Designing a minibinder against Sb8

The surface of Sb8 that the binder covers is built from several helices and the loops beside them. It mixes leucine, methionine and tyrosine side chains with small glycines and alanine, along with polar and charged residues.

The target sequence is: MPFPTLEQLKQQCRLDEDTTVEDDLLKTYAQAAIKRAENYLNRRLYEEAVPATDPDGLVVSDDVTLAIMLTVGYWYENREAQSIPMGFKALLEPYRYIPL

The starting design, a helical minibinder of 81 residues, is: SSSAEDAERRRELMLKAFRLILRLLRAYERRKRRGSSEDIEEFEEIVEELIRELRRILRSNDFEAYEEFIEEAREFLRRLQ

Predicted structure:
């Protein structure tokens, strides 16, 4: 399952899809949200298949997509915020890799 | 086909549910910034429970569950306004 697309992020944020002024900002937020998700999960995220070189990786599911979209929307609405939104951890918790 | 129609209806309901959660997060941020914390903890618990409920029904074809979630989220949002 692919990461959220720019179109999906714009639709969520109620932006006109013809408007490109904030495309770089949304892409930056998406990359940061993915990184935050990977750090919380202690796993790398992949769109289609986990490579044999990283068996602890996780294929993106709907829960992960929702967590990323919530985070991007939250940061877009609250440009001064640096925290993850409510629900981020609850969505991702079942997928956390906890060694030992 | 009915499979394709179910997928499209599920997508529409998922987007409606997602937008409502984002509106609730927005309302939470406004309350937190105003310094009114009287019931912030209860608000946080309700929103987190709603998000867990959405996760539970996500990608299902239980359209009634989606509609019940949407109405519950709308009712909570109305109480906050």
């Amino acid at each position: 399952m692919p990461f959220p697309t720019l179109e999906q992020l714009k639709q969520q944020c109620r932006l006109d899809e013809d408007t490109t002024v904030e495309d770089d900002l949304l892409k930056t937020y998406a990359q940061a949200a993915i990184k935050r998700a990977e750090n919380y999960l202690n796993r790398r995220l992949y769109e289609e298949a986990v490579p044999a070189t990283d068996p602890d990786g996780l294929v993106v599911s709907d829960d992960v997509t929702l967590a990323i979209m919530l985070t991007v929307g939250y940061w877009y609405e609250n440009r001064e915020a640096q925290s993850i939104p409510m629900g981020f951890k609850a969505l991702l918790e079942p997928y956390r890799y906890i060694p030992l | 086909s009915s499979s394709a129609e179910d997928a499209e209806r599920r997508r529409e309901l998922m987007l409606k549910a997602f937008r409502l959660i984002l509106r609730l997060l927005r309302a939470y941020e406004r309350r937190k910034r105003r310094g009114s914390s009287e019931d912030i903890e209860e608000f946080e618990e309700i929103v987190e429970e709603l998000i867990r409920e959405l996760r539970r029904i996500l990608r299902s074809n239980d359209f009634e569950a989606y509609e019940e979630f949407i109405e519950e989220a709308r009712e909570f949002l109305r109480r906050l306004q």

All structures and effects on binding described here are computed estimates that no experiment has tested. Each round edits the best design so far and is compared with it.

Round 1. The edit R59->K exchanges one positive side chain for another in binder helix 2. The starting design has no reliable placement on Sb8, so the arginine has no known partners. The variant ranks about the same and is not kept. Its placement is also uncertain, leaving no contacts to interpret.

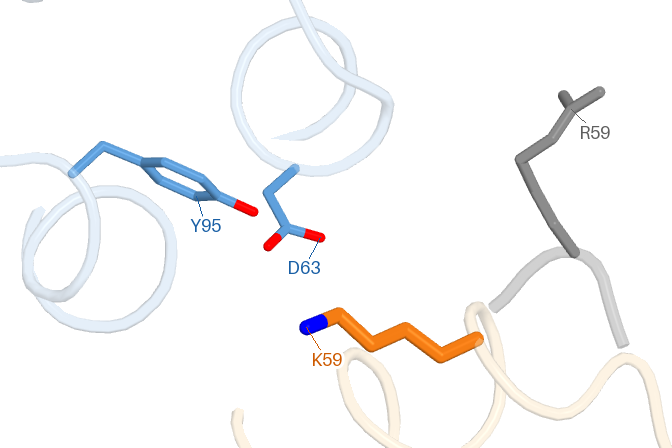
Binder edit R59->K near target D63 and Y95, with the old binder laid onto the new pose, the old side chain gray, the new one orange and target residues blue. Only one of the repeated predictions is pictured each time, with dashes for its possible hydrogen bonds; the discussion ignores those that don't recur across predictions.

Round 2. In binder helix 1, I21->K puts a charge in place of a hydrophobic residue whose contacts are likewise unknown. The calculation disfavors it, and the starting design stays. The binder still finds no definite position; lysine may disturb nonpolar packing, but no contacts show this.

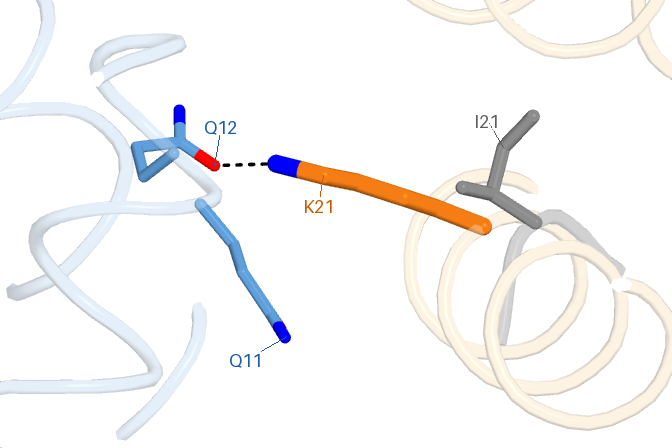
Binder edit I21->K near target Q11 and Q12, with the old binder laid onto the new pose.

Round 3. V47->I, E48->L and R52->M enlarge one hydrophobic side chain and replace two charged ones in binder helix 2, none with assignable contacts. The variant ranks far better, and all three edits are carried forward. The binder now has a defined position, with I47 and L48 against target M86 and M52 grazing target L91. A more nonpolar helix face probably suits this greasy patch, though no single edit can take the credit.

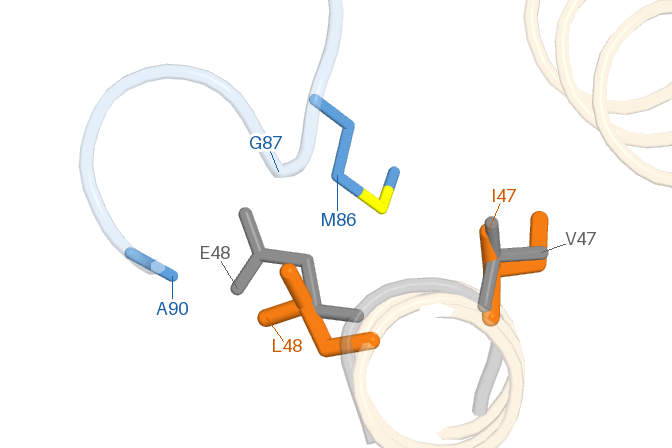
Binder edits E48->L and V47->I with target M86, G87 and A90.

Round 4. L48->R puts a long, charged side chain where the binder's leucine rests on target M86. By the model, this variant is less likely to bind, so leucine stays. The arginine only brushes target M86 and A90, although binder I51 gains packing with target M86 and G87, and binder M52 with target A90. A charge is probably a poor partner for this nonpolar surface.

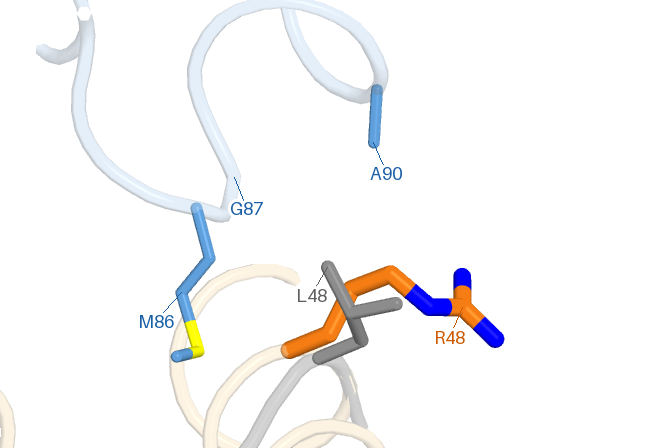
Binder edit L48->R with target M86, G87 and A90.

Round 5. This round combines I21->L and L22->N in helix 1 with L48->V in helix 2. On the target, the old isoleucine grazes L70, the first leucine covers G73, Y74 and E77, and the second meets M86. The combination ranks far worse and is dropped. The binder can no longer be placed reliably. Losing hydrophobic bulk on both helices is a plausible cause, but the edits are not separated.

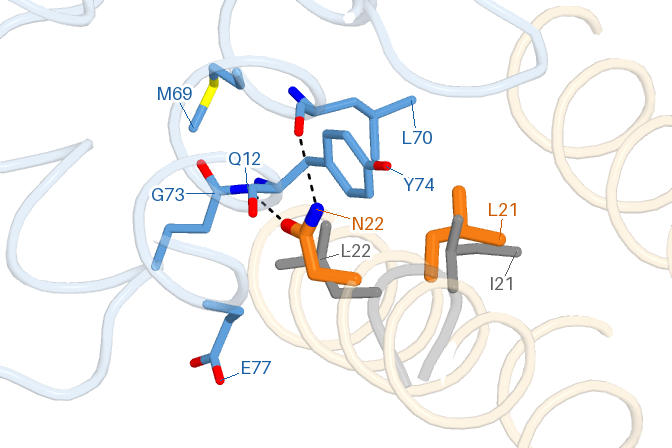
Binder edits L22->N and I21->L with target Q12, M69, L70, G73, Y74 and E77.

Round 6. R19->E reverses a charge in binder helix 1. The arginine hydrogen-bonds to the backbone of target Q11 and lies against target R14, despite their like charges. The edit is expected to reduce affinity greatly and is not kept. The glutamate forms a salt bridge with target R14 and a backbone hydrogen bond with target Q12. Despite some added packing elsewhere, binder F18 loses target L70, and binder R59 loses its salt bridge to target D62. The arginine's hydrogen bond may help align the wider interface, which could matter more than local charge matching.

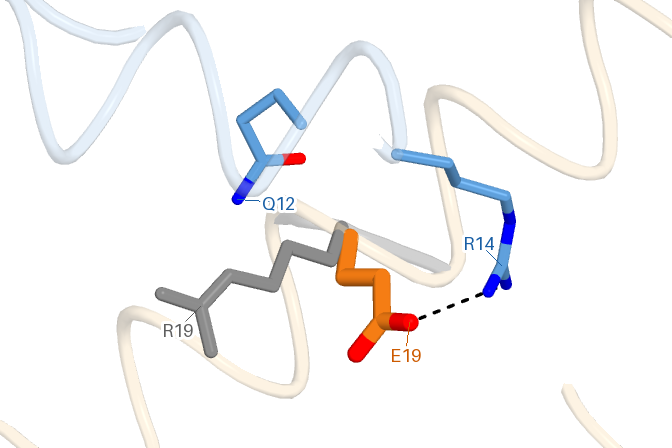
Binder edit R19->E near target Q12 and R14, with the old binder laid onto the new pose.

Round 7. R11->L, F18->Y and L22->N all fall in binder helix 1. The arginine skims target Q11, the phenylalanine sits against target Q12, L66, M69 and L70, and the leucine covers target G73, Y74 and E77. The set is disfavored by the calculation and discarded. Binder L11 makes only glancing contact, Y18 lacks the packing on target L70, and the salt bridge to target D62 disappears. Binder N22 hydrogen-bonds to target Q12 and the L70 backbone but gives up Y74 and E77. The new hydrogen bonds may not repay the lost packing.

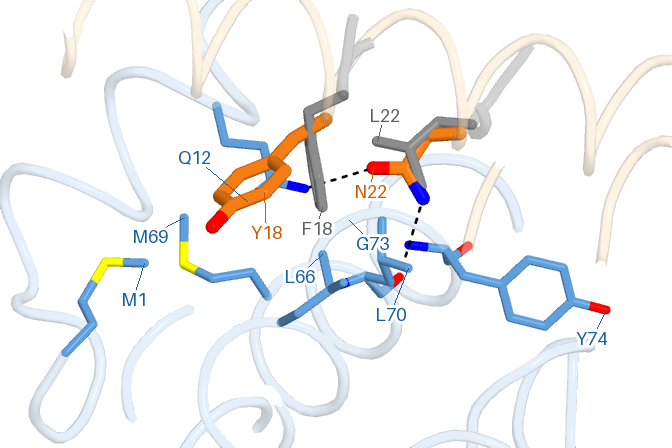
Binder edits F18->Y and L22->N with target Q12, L66, M69, L70, G73 and Y74.

Round 8. The edits are F18->W, I47->L and R55->L. Binder F18 occupies the target patch around L66 and M69, binder I47 meets target M86, and binder R55, in helix 2, touches target L91 and forms a salt bridge with target D63. The calculation strongly disfavors the variant, which is set aside. No dependable binding position remains. Tryptophan may be too bulky for its site, but either leucine could also be responsible.

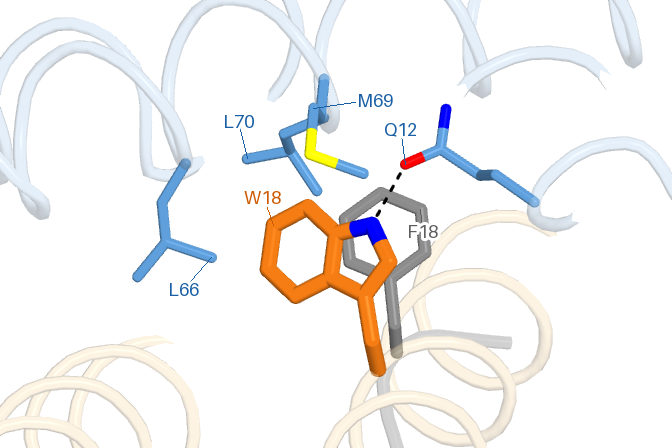
Binder edit F18->W with target Q12, L66, M69 and L70.

Round 9. R26->K shortens a positive side chain in binder helix 1 that only just reaches target E77 and N78. Predicted binding is essentially unchanged, so arginine stays. The lysine makes a salt bridge with target E77, and binder R11 gains a hydrogen bond to target Q11, while binder L48 loses its packing on target M86. These changes may simply offset one another.

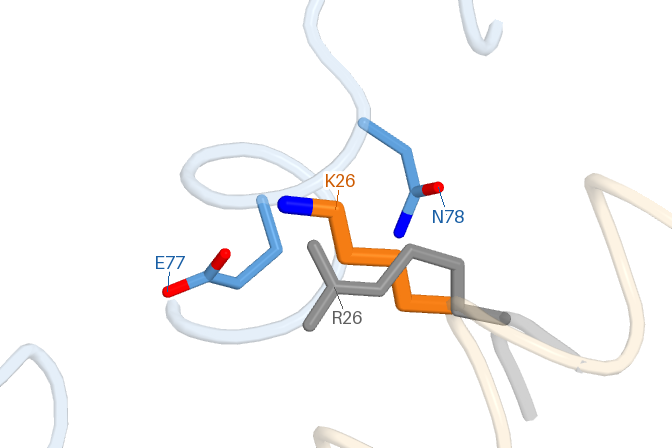
Binder edit R26->K with target E77 and N78.

Round 10. I51->L moves the branch point of a side chain in binder helix 2 that leans on target L91. The variant ranks worse, and isoleucine is retained. The leucine meets target L70 instead, while binder M52 takes up packing on L91. Since the two isomers are similarly hydrophobic, shape is the likely difference.

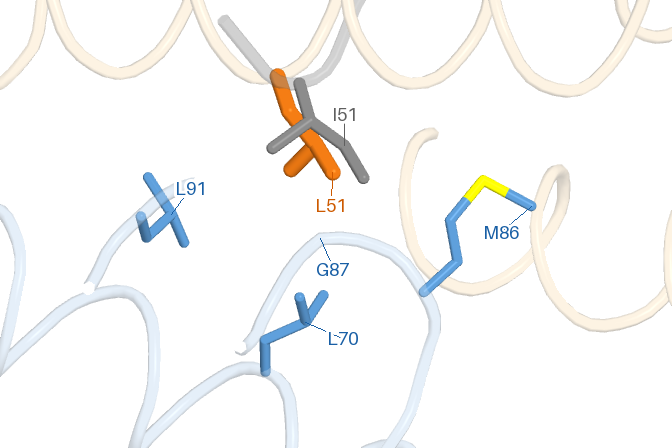
Binder edit I51->L with target L70, M86, G87 and L91.

Round 11. E29->D removes one methylene from an acidic residue in binder helix 1 that lightly touches target Y74. This edit is expected to enhance affinity, and it joins the best design so far. The aspartate both presses against Y74 and hydrogen-bonds to it. The shorter side chain probably presents its carboxylate at a better distance, with less flexibility to lose.

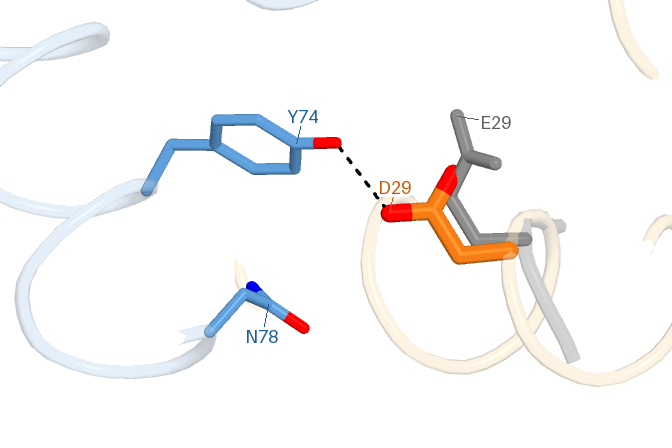
Binder edit E29->D with target Y74 and N78.

Round 12. F18->K comes with E44->I and L48->H in helix 2. On the target, the phenylalanine contacts Q12, L66, M69 and L70, the glutamate lies along M86, and the leucine now just skims M86, G87 and A90. The model finds the variant far less likely to bind, and it is dropped. Its position on Sb8 is unresolved. Burying lysine among hydrophobic residues would probably be costly, though the other edits may contribute.

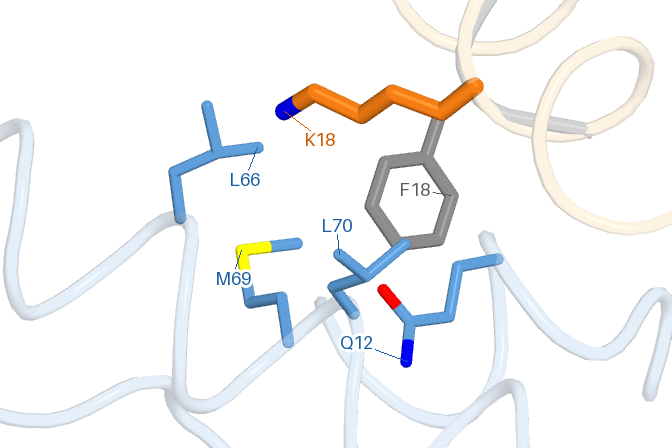
Binder edit F18->K near target Q12, L66, M69 and L70, with the variant laid onto the earlier design's pose.

Round 13. F18->I replaces that same ring, lying on target Q12, L66, M69 and L70, with a smaller branched side chain. The calculation favors the edit, and it is carried forward. Isoleucine keeps all those partners except L70, which binder I21 now covers. Binder L54 and L58 also settle against target L66 and D62, respectively. Less bulk here may let both helices seat more closely.

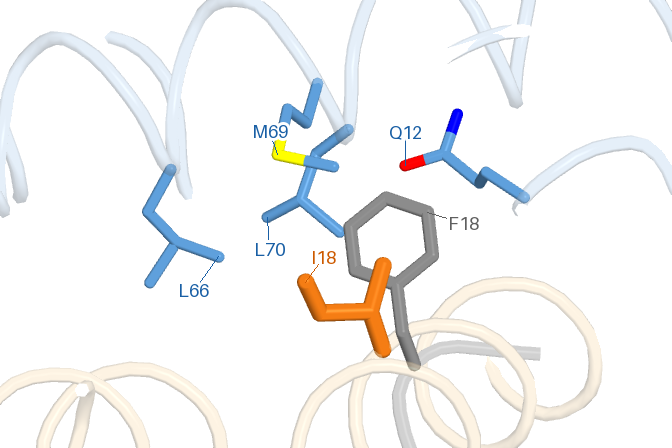
Binder edit F18->I with target Q12, L66, M69 and L70.

Round 14. I51->E introduces an acid where the binder's isoleucine contacts target L91. A large loss of affinity is predicted, so isoleucine stays. The model no longer settles on a binding position, plausibly because the carboxylate would have to shed water in a nonpolar site with no countercharge.

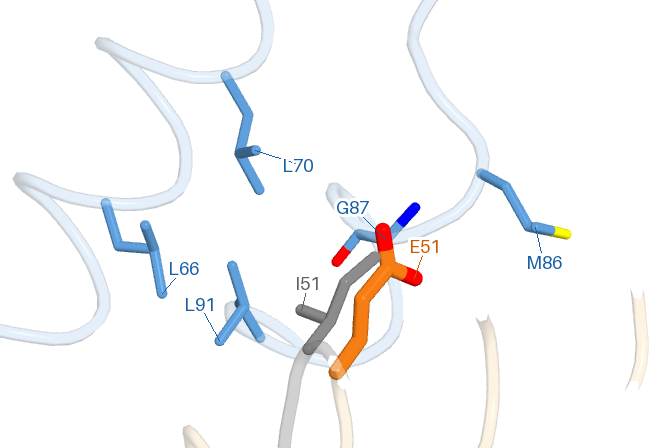
Binder edit I51->E with target L66, L70, M86, G87 and L91.

Round 15. R55->A is paired with F69->L. Binder R55 lies against target D63 and L91 and forms a salt bridge with the former; binder F69, in helix 3, has no consistent target contact. The pair ranks better, and both edits are kept. The alanine only grazes target D63, L66 and L91, and the leucine remains off the interface. Binder I51 gains target L70 and G87, and binder M14 gains target M1, while binder L48 and R59 lose some packing. Removing the long arginine may let I51 sit deeper, but an indirect effect from helix 3 cannot be excluded.

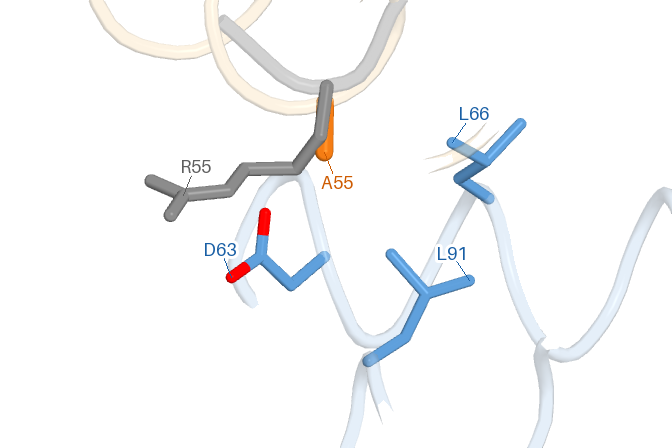
Binder edit R55->A with target D63, L66 and L91.

Round 16. L15->E and R19->H in helix 1 accompany I51->P in helix 2. On the target, the leucine meets Q11 and Q12, the arginine engages R14 and the Q11 backbone, and the isoleucine spans L70, G87 and L91. The variant is heavily disfavored by the calculation and discarded. No trustworthy arrangement of the complex emerges. Proline probably distorts helix 2, although the helix 1 edits could also remove useful contacts.

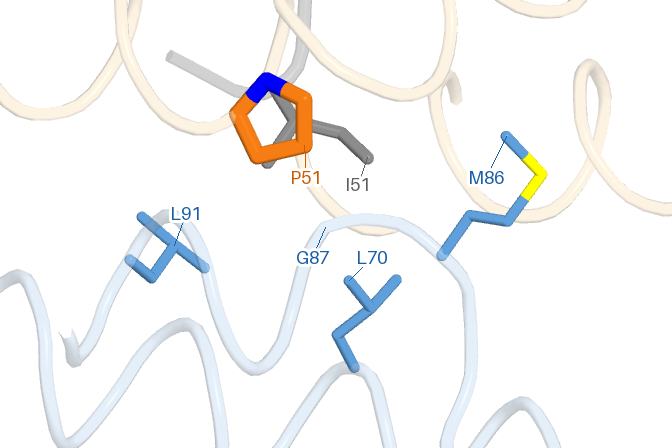
Binder edit I51->P with target L70, M86, G87 and L91.

Round 17. E44->I and L48->Y alter the binder glutamate that lies along target M86 and the leucine that skims target M86, G87 and A90. The result ranks far worse and is not kept. Isoleucine still meets M86, and tyrosine packs against all three residues, but binder M14 loses target M1 and binder L25 loses target Y74. The local contacts do not explain so large a drop; the ring may push helix 1 out of position.

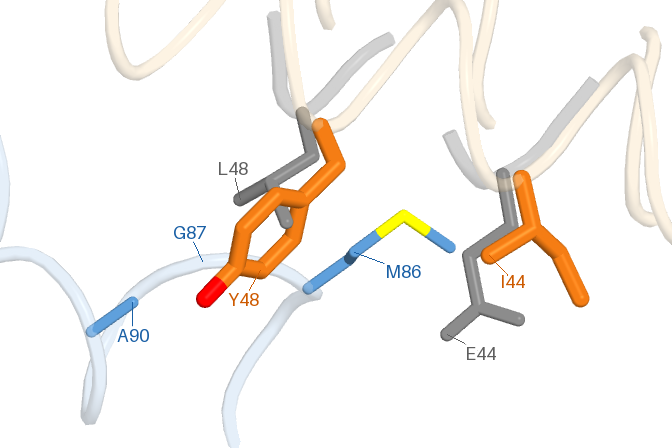
Binder edits L48->Y and E44->I with target M86, G87 and A90.

The best design overall comes from round 15 and carries F18->I, E29->D, V47->I, E48->L, R52->M, R55->A and F69->L. It ranks far better than the start, and its interface is predicted with confidence.

Its sequence is: SSSAEDAERRRELMLKAIRLILRLLRAYDRRKRRGSSEDIEEFEEIILELIMELARILRSNDFEAYEELIEEAREFLRRLQ

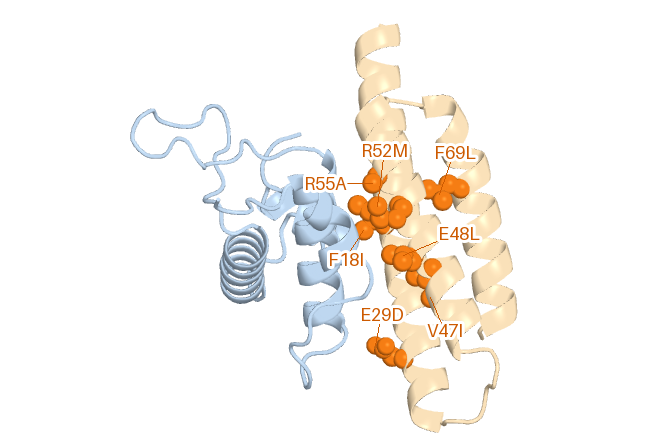
The whole final complex, with Sb8 pale blue, the binder pale orange and side chains that differ from the start as orange spheres.

Against Sb8, the predictions favor a two-helix face of medium-sized hydrophobic side chains. On binder helix 1, I18, I21, L22 and L25 cover the target surface around L66, M69, L70 and Y74, with isoleucine preferred to phenylalanine at position 18. On binder helix 2, I47, I51 and M52 cover target L70, M86, G87, A90 and L91, while binder L54 and L58 meet target L66. Position 51 does best with isoleucine among the residues tried, and position 48 prefers leucine to arginine. Alanine suits position 55, though it is tested only alongside F69->L.

Around this core, the favored design has well-placed polar contacts: binder R19 to the backbone of target Q11, binder D29 to target Y74, and binder R59 to target D63. The predictions argue against glutamate at binder positions 19 and 51. More tentatively, because these edits come in combinations, they disfavor asparagine at 22, lysine or larger rings at 18, rings at 48 and proline at 51. An added salt bridge or hydrogen bond offers little predicted benefit when hydrophobic packing is lost in exchange.